Interviewer: The target is a putative gamma-glutamylcyclotransferase from a Poribacteria bacterium, possibly just one domain of it, and the binder is a nanobody.

The target sequence is MNLFVYGTLKDRGLIQSLLGRSLGDPSVATMPQCTTVISARGFPVIIPSENSSVEGVVWRGLTDQDFVILDKYEGCHVETPVYQRAKRKVIIDGKTEEVWVYLGTSMFIISIRKGSDERNIG

The starting nanobody is QVQLQESGGGLVQPGGSLRLSCAASGSITSYNKMGWYRQVPGKERELVATISGDGRTIFADSARGRFTISRGNAKNTVYLQMNNLKPEDTAVYYCWSVNLLNPFGDTWGQGTQVTVSS

Predicted complex (target, then binder):
Amino acid sequence: MNLFVYGTLKDRGLIQSLLGRSLGDPSVATMPQCTTVISARGFPVIIPSENSSVEGVVWRGLTDQDFVILDKYEGCHVETPVYQRAKRKVIIDGKTEEVWVYLGTSMFIISIRKGSDERNIG
Amino acid sequence: QVQLQESGGGLVQPGGSLRLSCAASGSITSYNKMGWYRQVPGKERELVATISGDGRTIFADSARGRFTISRGNAKNTVYLQMNNLKPEDTAVYYCWSVNLLNPFGDTWGQGTQVTVSS
Repeated sequence: MNLFVYGTLKDRGLIQSLLGRSLGDPSVATMPQCTTVISARGFPVIIPSENSSVEGVVWRGLTDQDFVILDKYEGCHVETPVYQRAKRKVIIDGKTEEVWVYLGTSMFIISIRKGSDERNIG
Repeated sequence: QVQLQESGGGLVQPGGSLRLSCAASGSITSYNKMGWYRQVPGKERELVATISGDGRTIFADSARGRFTISRGNAKNTVYLQMNNLKPEDTAVYYCWSVNLLNPFGDTWGQGTQVTVSS
């Protein structure tokens, strides 16, 4: 299984330390039709955007056990998670590939848009 | 385990500058992300800037271009240089850290008051 990352997990030392094993070389990739916003905790979160793209890398050869660890790292188990894991298409060397990605939940996107409206009014 | 101590707050006129410092004690490594948040009474604490152990920085829109963040060589001190201060920058500024190997263990300082007033 392959994972597109665009934040802290781009750091080889960090992701290998979390997983307790070595990974191969990552591929440079671009995810289309999205952008990043910064969460309240200061981490980037992908949300949909028609005219933007996000650059990152793809880690390859991840296992189900690896995703158990990474789901916990991203907080997917908490009551109101910021991230969810989903399959999305990315571009690697001009070719499209479907990969896993941690991106903003519907609830997070709603909260960001509500907060933006409040800031614009106040 | 990790303890954070802020300094450098105070009263300054609009357009002025302040430099905040945060000293960490305890188990700080290159996996510790550090940064600054601020809180205006009656509002939620909001991000100002963060710096990763490898030096990558993130700024809130309100800080970008006016503030810089840096980290000491030993990784246990972080600085926030605030230039061209505005009255809306008035807040309590909190130092913050999280160890990315255990990312739900956020640590906060006690806060330092920054007041921008004519």

Where do they meet?

Designer: The site on the target includes helical residues such as Leu14, Leu18 and Tyr73, and a stretch of strand and loop from Ile38 to Pro44. The nanobody approaches with its three CDR loops and part of its framework. Numbering runs sequentially along each chain, without an antibody scheme. All the structures and binding changes here are computed predictions, with nothing measured in a lab.

Interviewer: The starting design is the current lead. True or false: a variant with threonine in place of Pro103 is predicted to outperform it.

Designer: False, it is predicted to underperform by a wide margin. Pro103, in CDR3, rests against the target's Tyr73 and hydrogen bonds through its backbone to the target's Arg41. With threonine, no reliable binding arrangement emerges. Proline's ring restricts the backbone, so it may hold the loop in shape for those contacts.

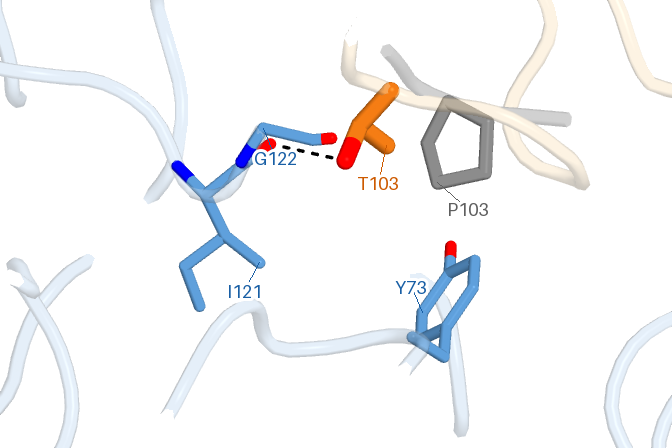
Threonine in place of Pro103, with the old side chain gray, the new one orange, and target residues Tyr73, Ile121 and Gly122 blue. The close-ups each come from a single predicted structure, whose polar contacts are dashed; a bond that most other predictions lack is treated as absent in the text.

Interviewer: Would isoleucine in place of Pro103 count as affinity maturation?

Designer: No, it erodes predicted affinity, though less than threonine does. Its placement on the target is also uncertain. A hydrophobic side chain might partly replace the packing against the target's Tyr73, but it cannot restrain the backbone as the ring does.

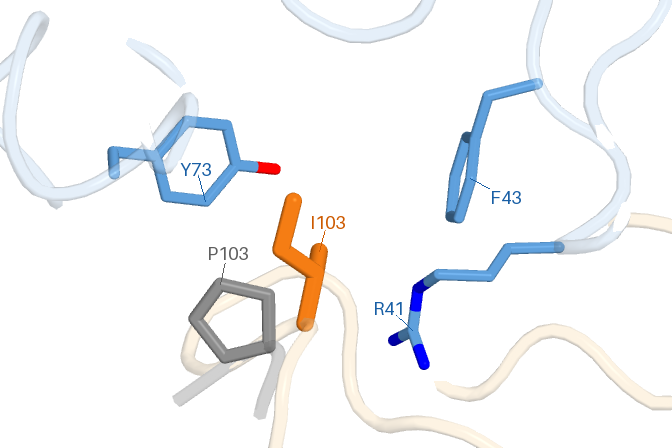
Isoleucine in place of Pro103, with target residues Arg41, Phe43 and Tyr73.

Interviewer: Does asparagine in place of Asp54 favor binding or disfavor it?

Designer: Neither, the prediction suggests. Asp54, in CDR2, sits near the target's Asp11, another negative charge. Asparagine removes that pairing but forms no lasting contact of its own. Any repulsion there seems to cost little, and the current lead keeps Asp54.

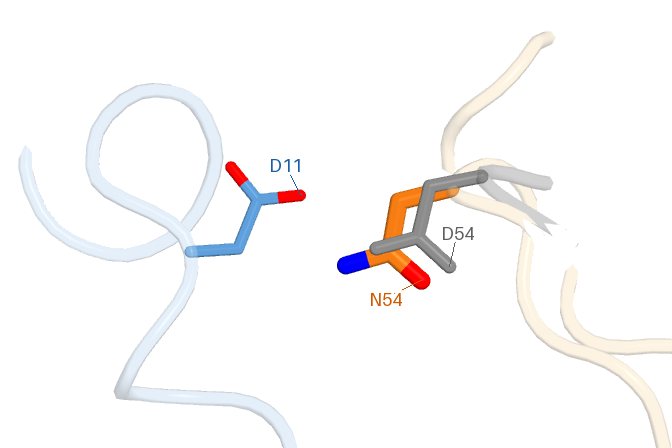
Asparagine in place of Asp54, with the target's Asp11.

Interviewer: Is valine in place of Lys33 bad news for binding?

Designer: Yes, predicted binding suffers badly. Lys33, in CDR1, lies against the target's Phe43 and hydrogen bonds to the backbone of its Gly42. The variant has no dependable fit. Valine is short and its side chain cannot hydrogen bond, so it probably fails at both jobs.

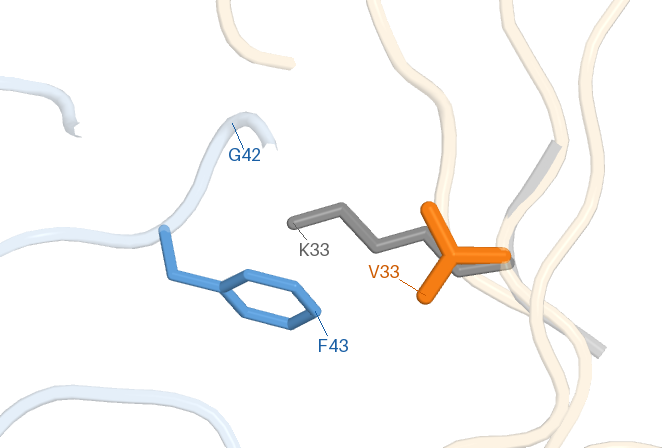
Valine in place of Lys33, overlaid on the earlier design's pose, with target residues Gly42 and Phe43.

Interviewer: What affinity change is expected with serine in place of Leu101?

Designer: A large decrease. This CDR3 leucine presses against the target's Leu18, and with serine the binder's position becomes unclear. A small polar side chain presumably leaves that hydrophobic surface uncovered.

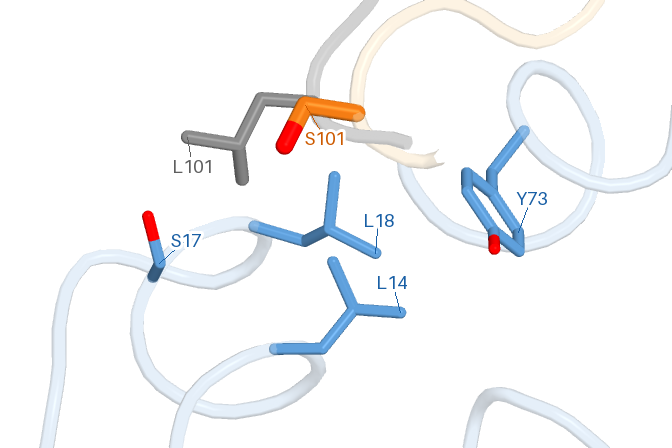
Serine in place of Leu101, with target residues Leu14, Ser17, Leu18 and Tyr73.

Interviewer: True or false: glycine in place of Leu100 would beat the current lead in predicted binding.

Designer: False, it falls far behind. Leu100, also in CDR3, nestles among the target's Thr8, Leu14 and Phe43. Glycine gives no trustworthy complex. Losing the side chain likely leaves a hollow in the interface and may loosen the loop.

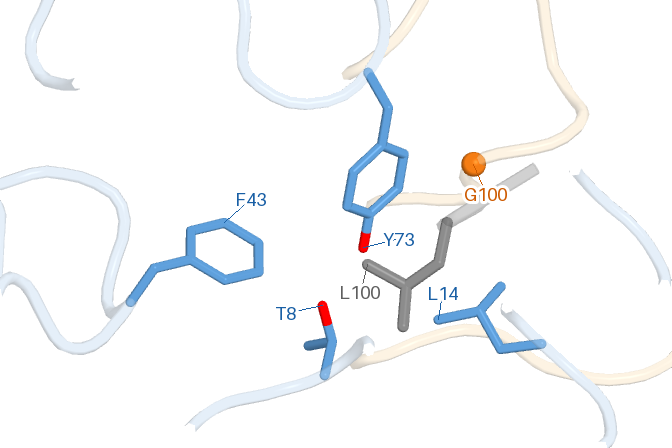
Glycine in place of Leu100, overlaid on the earlier design's pose, with target residues Thr8, Leu14, Phe43 and Tyr73.

Interviewer: Would tryptophan in place of Leu100 mature affinity?

Designer: No, predicted affinity drops sharply, again without a settled fit. Tryptophan offers ample hydrophobic surface, but its rigid double ring may be too bulky for the space among the target's Thr8, Leu14 and Phe43.

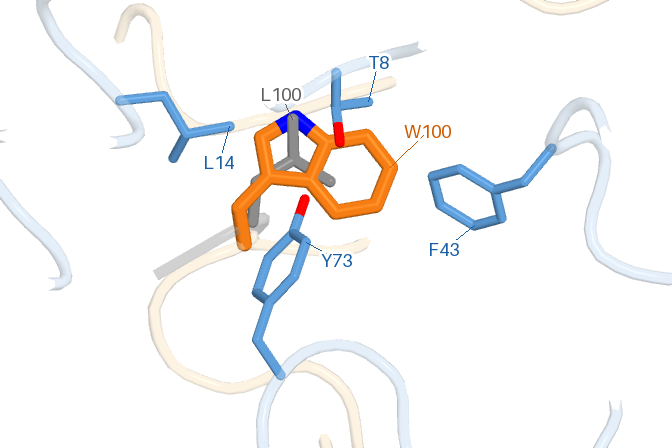
Tryptophan in place of Leu100, overlaid on the earlier design's pose, with target residues Thr8, Leu14, Phe43 and Tyr73.

Interviewer: Is binding favored or disfavored by serine in place of Asp106?

Designer: Disfavored, in the prediction. Asp106, in CDR3, forms a salt bridge with the target's Arg41. Serine is neutral and shorter, and the variant cannot be placed with confidence. The lost charge pairing is the likely cause.

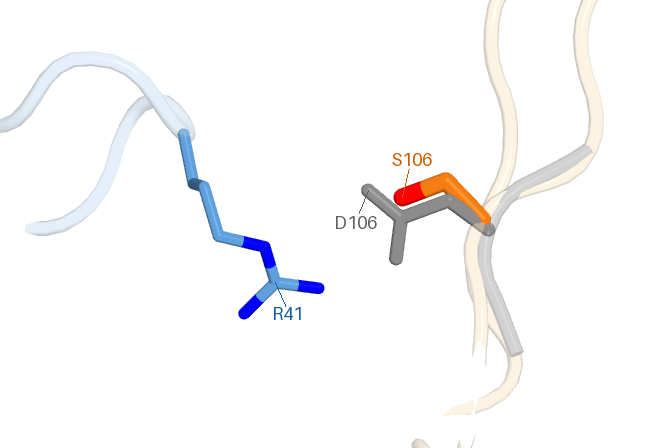
Serine in place of Asp106, overlaid on the earlier design's pose, with the target's Arg41.

Interviewer: Does methionine in place of Phe104 spell trouble for binding?

Designer: No, the predicted effect is about neutral. Phe104, in CDR3, sits against the target's Gly75, while methionine only grazes Gly75 and the target's Val78. The aromatic ring appears dispensable, but with nothing gained, the current lead keeps it.

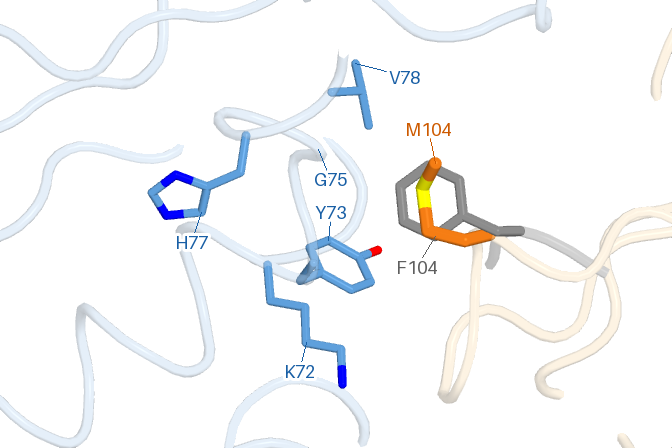
Methionine in place of Phe104, with target residues Lys72, Tyr73, Gly75, His77 and Val78.

Interviewer: What is the expected affinity change for valine in place of Leu100?

Designer: A steep decrease, with no convincing arrangement on the target. Valine is hydrophobic like leucine, but it is shorter and branches next to the backbone. It probably cannot fill the space leucine occupies beside the target's Leu14 and Phe43.

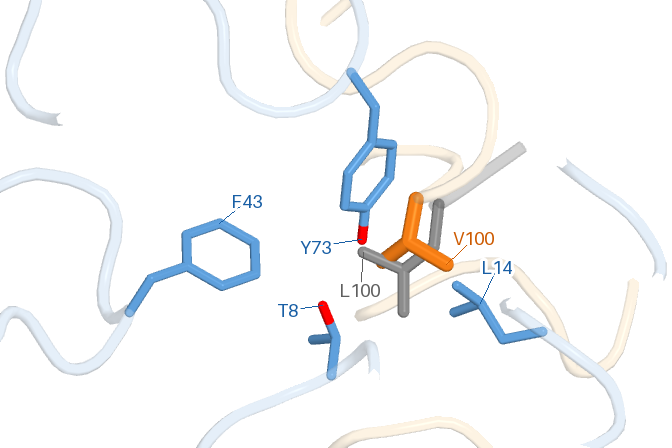
Valine in place of Leu100, with target residues Thr8, Leu14, Phe43 and Tyr73.

Interviewer: True or false: phenylalanine in place of Tyr31 is predicted to bind better than the current lead.

Designer: True, and this variant becomes the current lead. Tyr31, in CDR1, lies against the target's Gly13 and Leu14, hydrogen bonding to Gly13's backbone and to the target's Ser17. Phenylalanine keeps the packing and gives up those bonds. Perhaps they do not repay the cost of taking tyrosine's hydroxyl out of water, making a plain ring the better match for this helix.

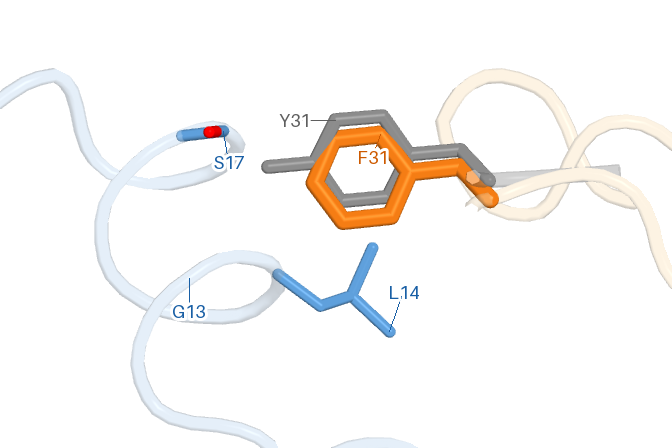
Phenylalanine in place of Tyr31, with target residues Gly13, Leu14 and Ser17.

Interviewer: Would lysine in place of Leu101 be an affinity-maturing edit?

Designer: No, it severely erodes predicted affinity. In the current lead, Leu101 contacts the target's Leu14 as well as Leu18. Lysine leaves the complex poorly defined. Its charged tip likely suits those leucines badly, and together with serine it points to a need for a hydrophobic side chain.

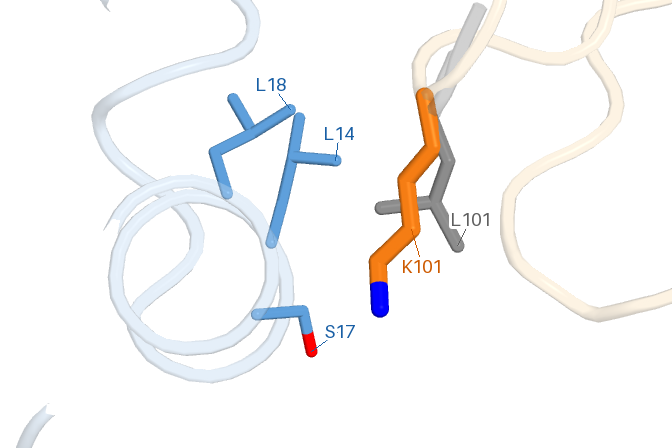
Lysine in place of Leu101, overlaid on the earlier design's pose, with target residues Leu14, Ser17 and Leu18.

Interviewer: Does glutamate in place of Thr50 help binding or hinder it?

Designer: It greatly hinders predicted binding. Thr50, in CDR2, only brushes the target's Gly42, yet glutamate yields no reliable fit. That light contact hardly explains the loss. One possibility is that a longer, charged side chain has no room there.

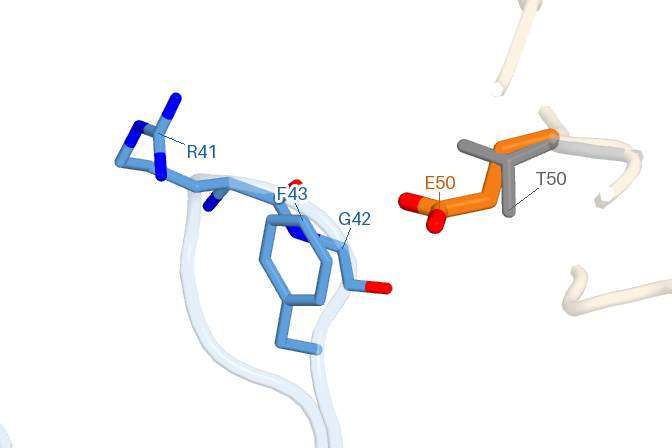
Glutamate in place of Thr50, overlaid on the earlier design's pose, with target residues Arg41, Gly42 and Phe43.

Interviewer: Is methionine in place of Leu100 bad news?

Designer: Yes, predicted binding suffers heavily, and the binder's placement is doubtful. Methionine is hydrophobic and close to leucine in size, but unbranched and more flexible. Taken with glycine, tryptophan and valine, this suggests that the target's Thr8, Leu14 and Phe43 call for leucine's particular shape.

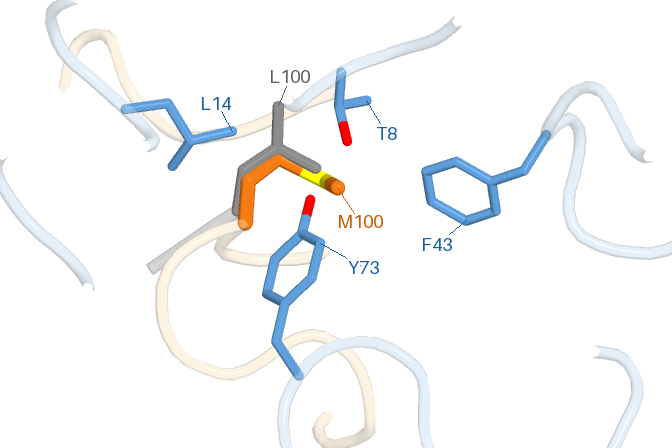
Methionine in place of Leu100, with target residues Thr8, Leu14, Phe43 and Tyr73.

Interviewer: What should we expect of affinity with serine in place of Pro103?

Designer: A large predicted decrease. Proline's contacts with the target's Arg41 and Tyr73 give way to an uncertain arrangement. Like threonine, serine offers neither the ring nor much hydrophobic surface, which may be why both fare worse than isoleucine.

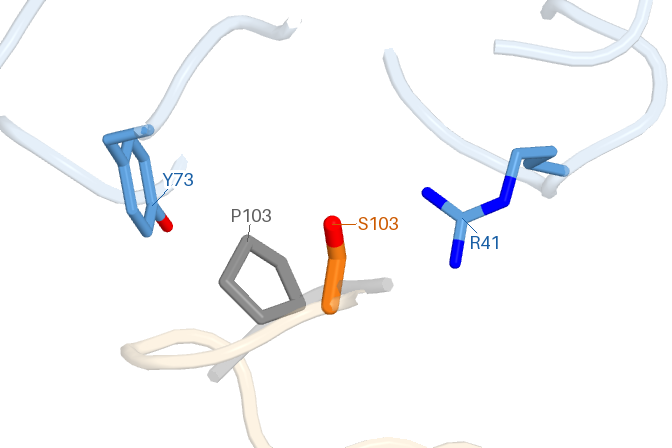
Serine in place of Pro103, overlaid on the earlier design's pose, with target residues Arg41 and Tyr73.

Interviewer: True or false: asparagine in place of Gly105 would outperform the current lead.

Designer: True, it is predicted to bind better, and it joins Phe31 in the current lead. Neither residue at this CDR3 position makes a persistent contact with the target, though the binder's Leu101 now also meets the target's Ser17. Asparagine is less flexible than glycine and might steady the loop, but the contacts do not establish that.

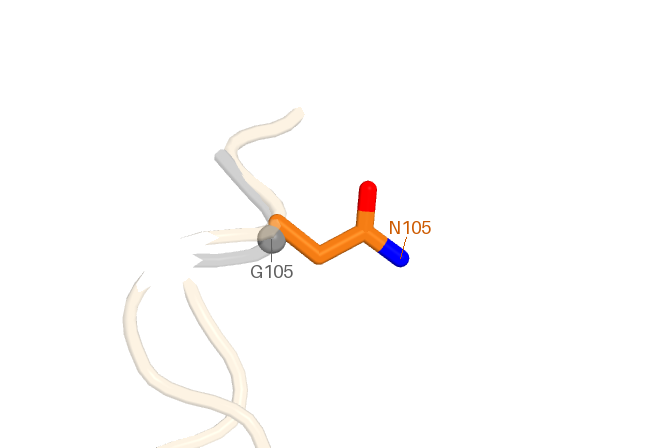
Asparagine in place of Gly105, with no target residue close enough to be drawn.

Interviewer: Would glutamate in place of Arg56 mature affinity?

Designer: Yes, predicted affinity rises, and the edit is carried into the current lead. Arg56, in CDR2, just skims the target's Gly7, while glutamate lightly touches the target's Lys10. In the starting design, the arginine sits near that lysine, positive beside positive. Reversing the charge plausibly suits this spot, although no salt bridge appears.

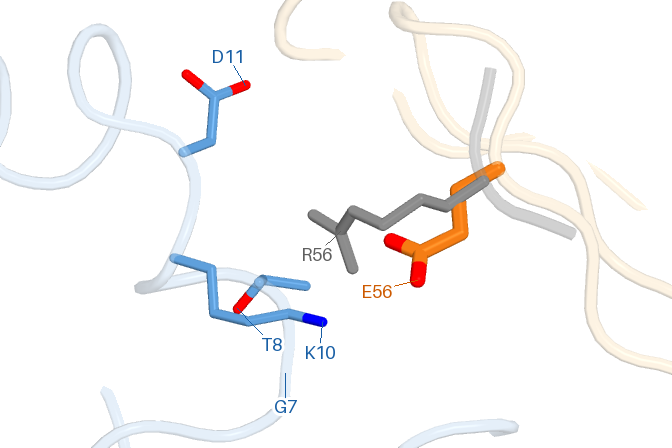
Glutamate in place of Arg56, with target residues Gly7, Thr8, Lys10 and Asp11.

Interviewer: Does serine in place of Ile58 favor binding or disfavor it?

Designer: The prediction disfavors it, so isoleucine stays. Ile58, in CDR2, packs against the target's Ile38, whereas serine makes only glancing contact with that residue and the target's Gly42. The lost hydrophobic packing probably accounts for the decline.

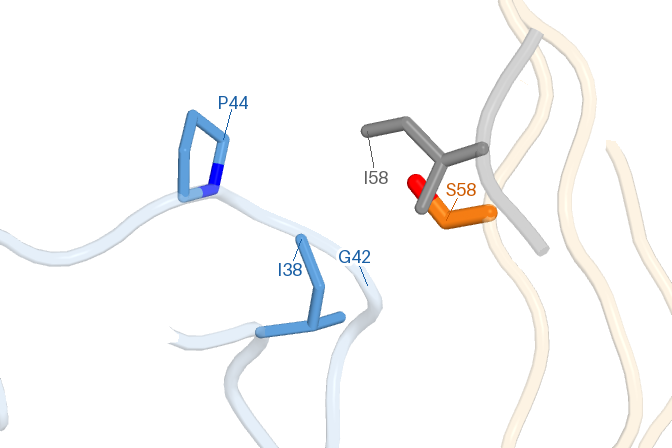
Serine in place of Ile58, with target residues Ile38, Gly42 and Pro44.

Interviewer: Which design comes out best overall?

Designer: The one with phenylalanine in place of Tyr31, glutamate in place of Arg56 and asparagine in place of Gly105. It is predicted to bind far better than the starting design, though confidence in its modelled interface is only moderate.

Its sequence is QVQLQESGGGLVQPGGSLRLSCAASGSITSFNKMGWYRQVPGKERELVATISGDGETIFADSARGRFTISRGNAKNTVYLQMNNLKPEDTAVYYCWSVNLLNPFNDTWGQGTQVTVSS

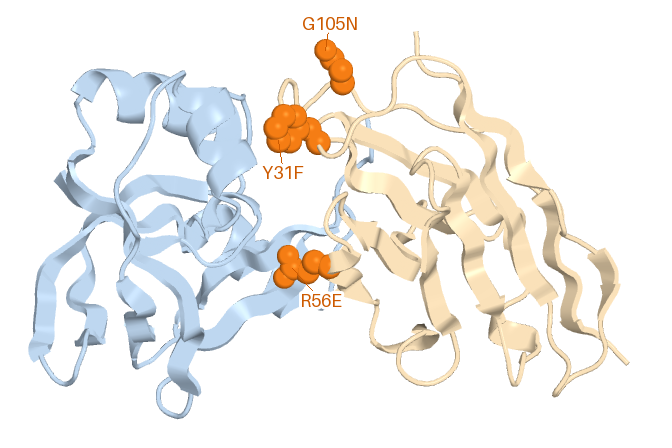
The whole final complex, with the target pale blue, the binder pale orange, and side chains that differ from the start as orange spheres.

Interviewer: So what does this target want from a binder?

Designer: The predictions favor well-fitted hydrophobic side chains. That means leucine at binder position 100 against the target's Thr8, Leu14 and Phe43, leucine at 101 against its Leu18, phenylalanine at 31 along its Gly13 and Leu14, and isoleucine at 58 against its Ile38.

Around the target's Arg41, Gly42 and Phe43, they favor the binder's Lys33 for a backbone hydrogen bond, Asp106 for a salt bridge and Pro103, probably for loop shape. The framework's Tyr37 and Leu47 also contact that stretch, but no variant tests them. At the margins, glutamate is preferred at binder position 56, near the target's Lys10, and asparagine at 105, while 54 and 104 each tolerate the one alternative tried.

The predictions argue against changing the size or shape of the binder's Leu100, replacing Pro103, shortening Lys33 or removing the charge of Asp106. They also discourage polar side chains at binder positions 58 and 101, and glutamate at 50.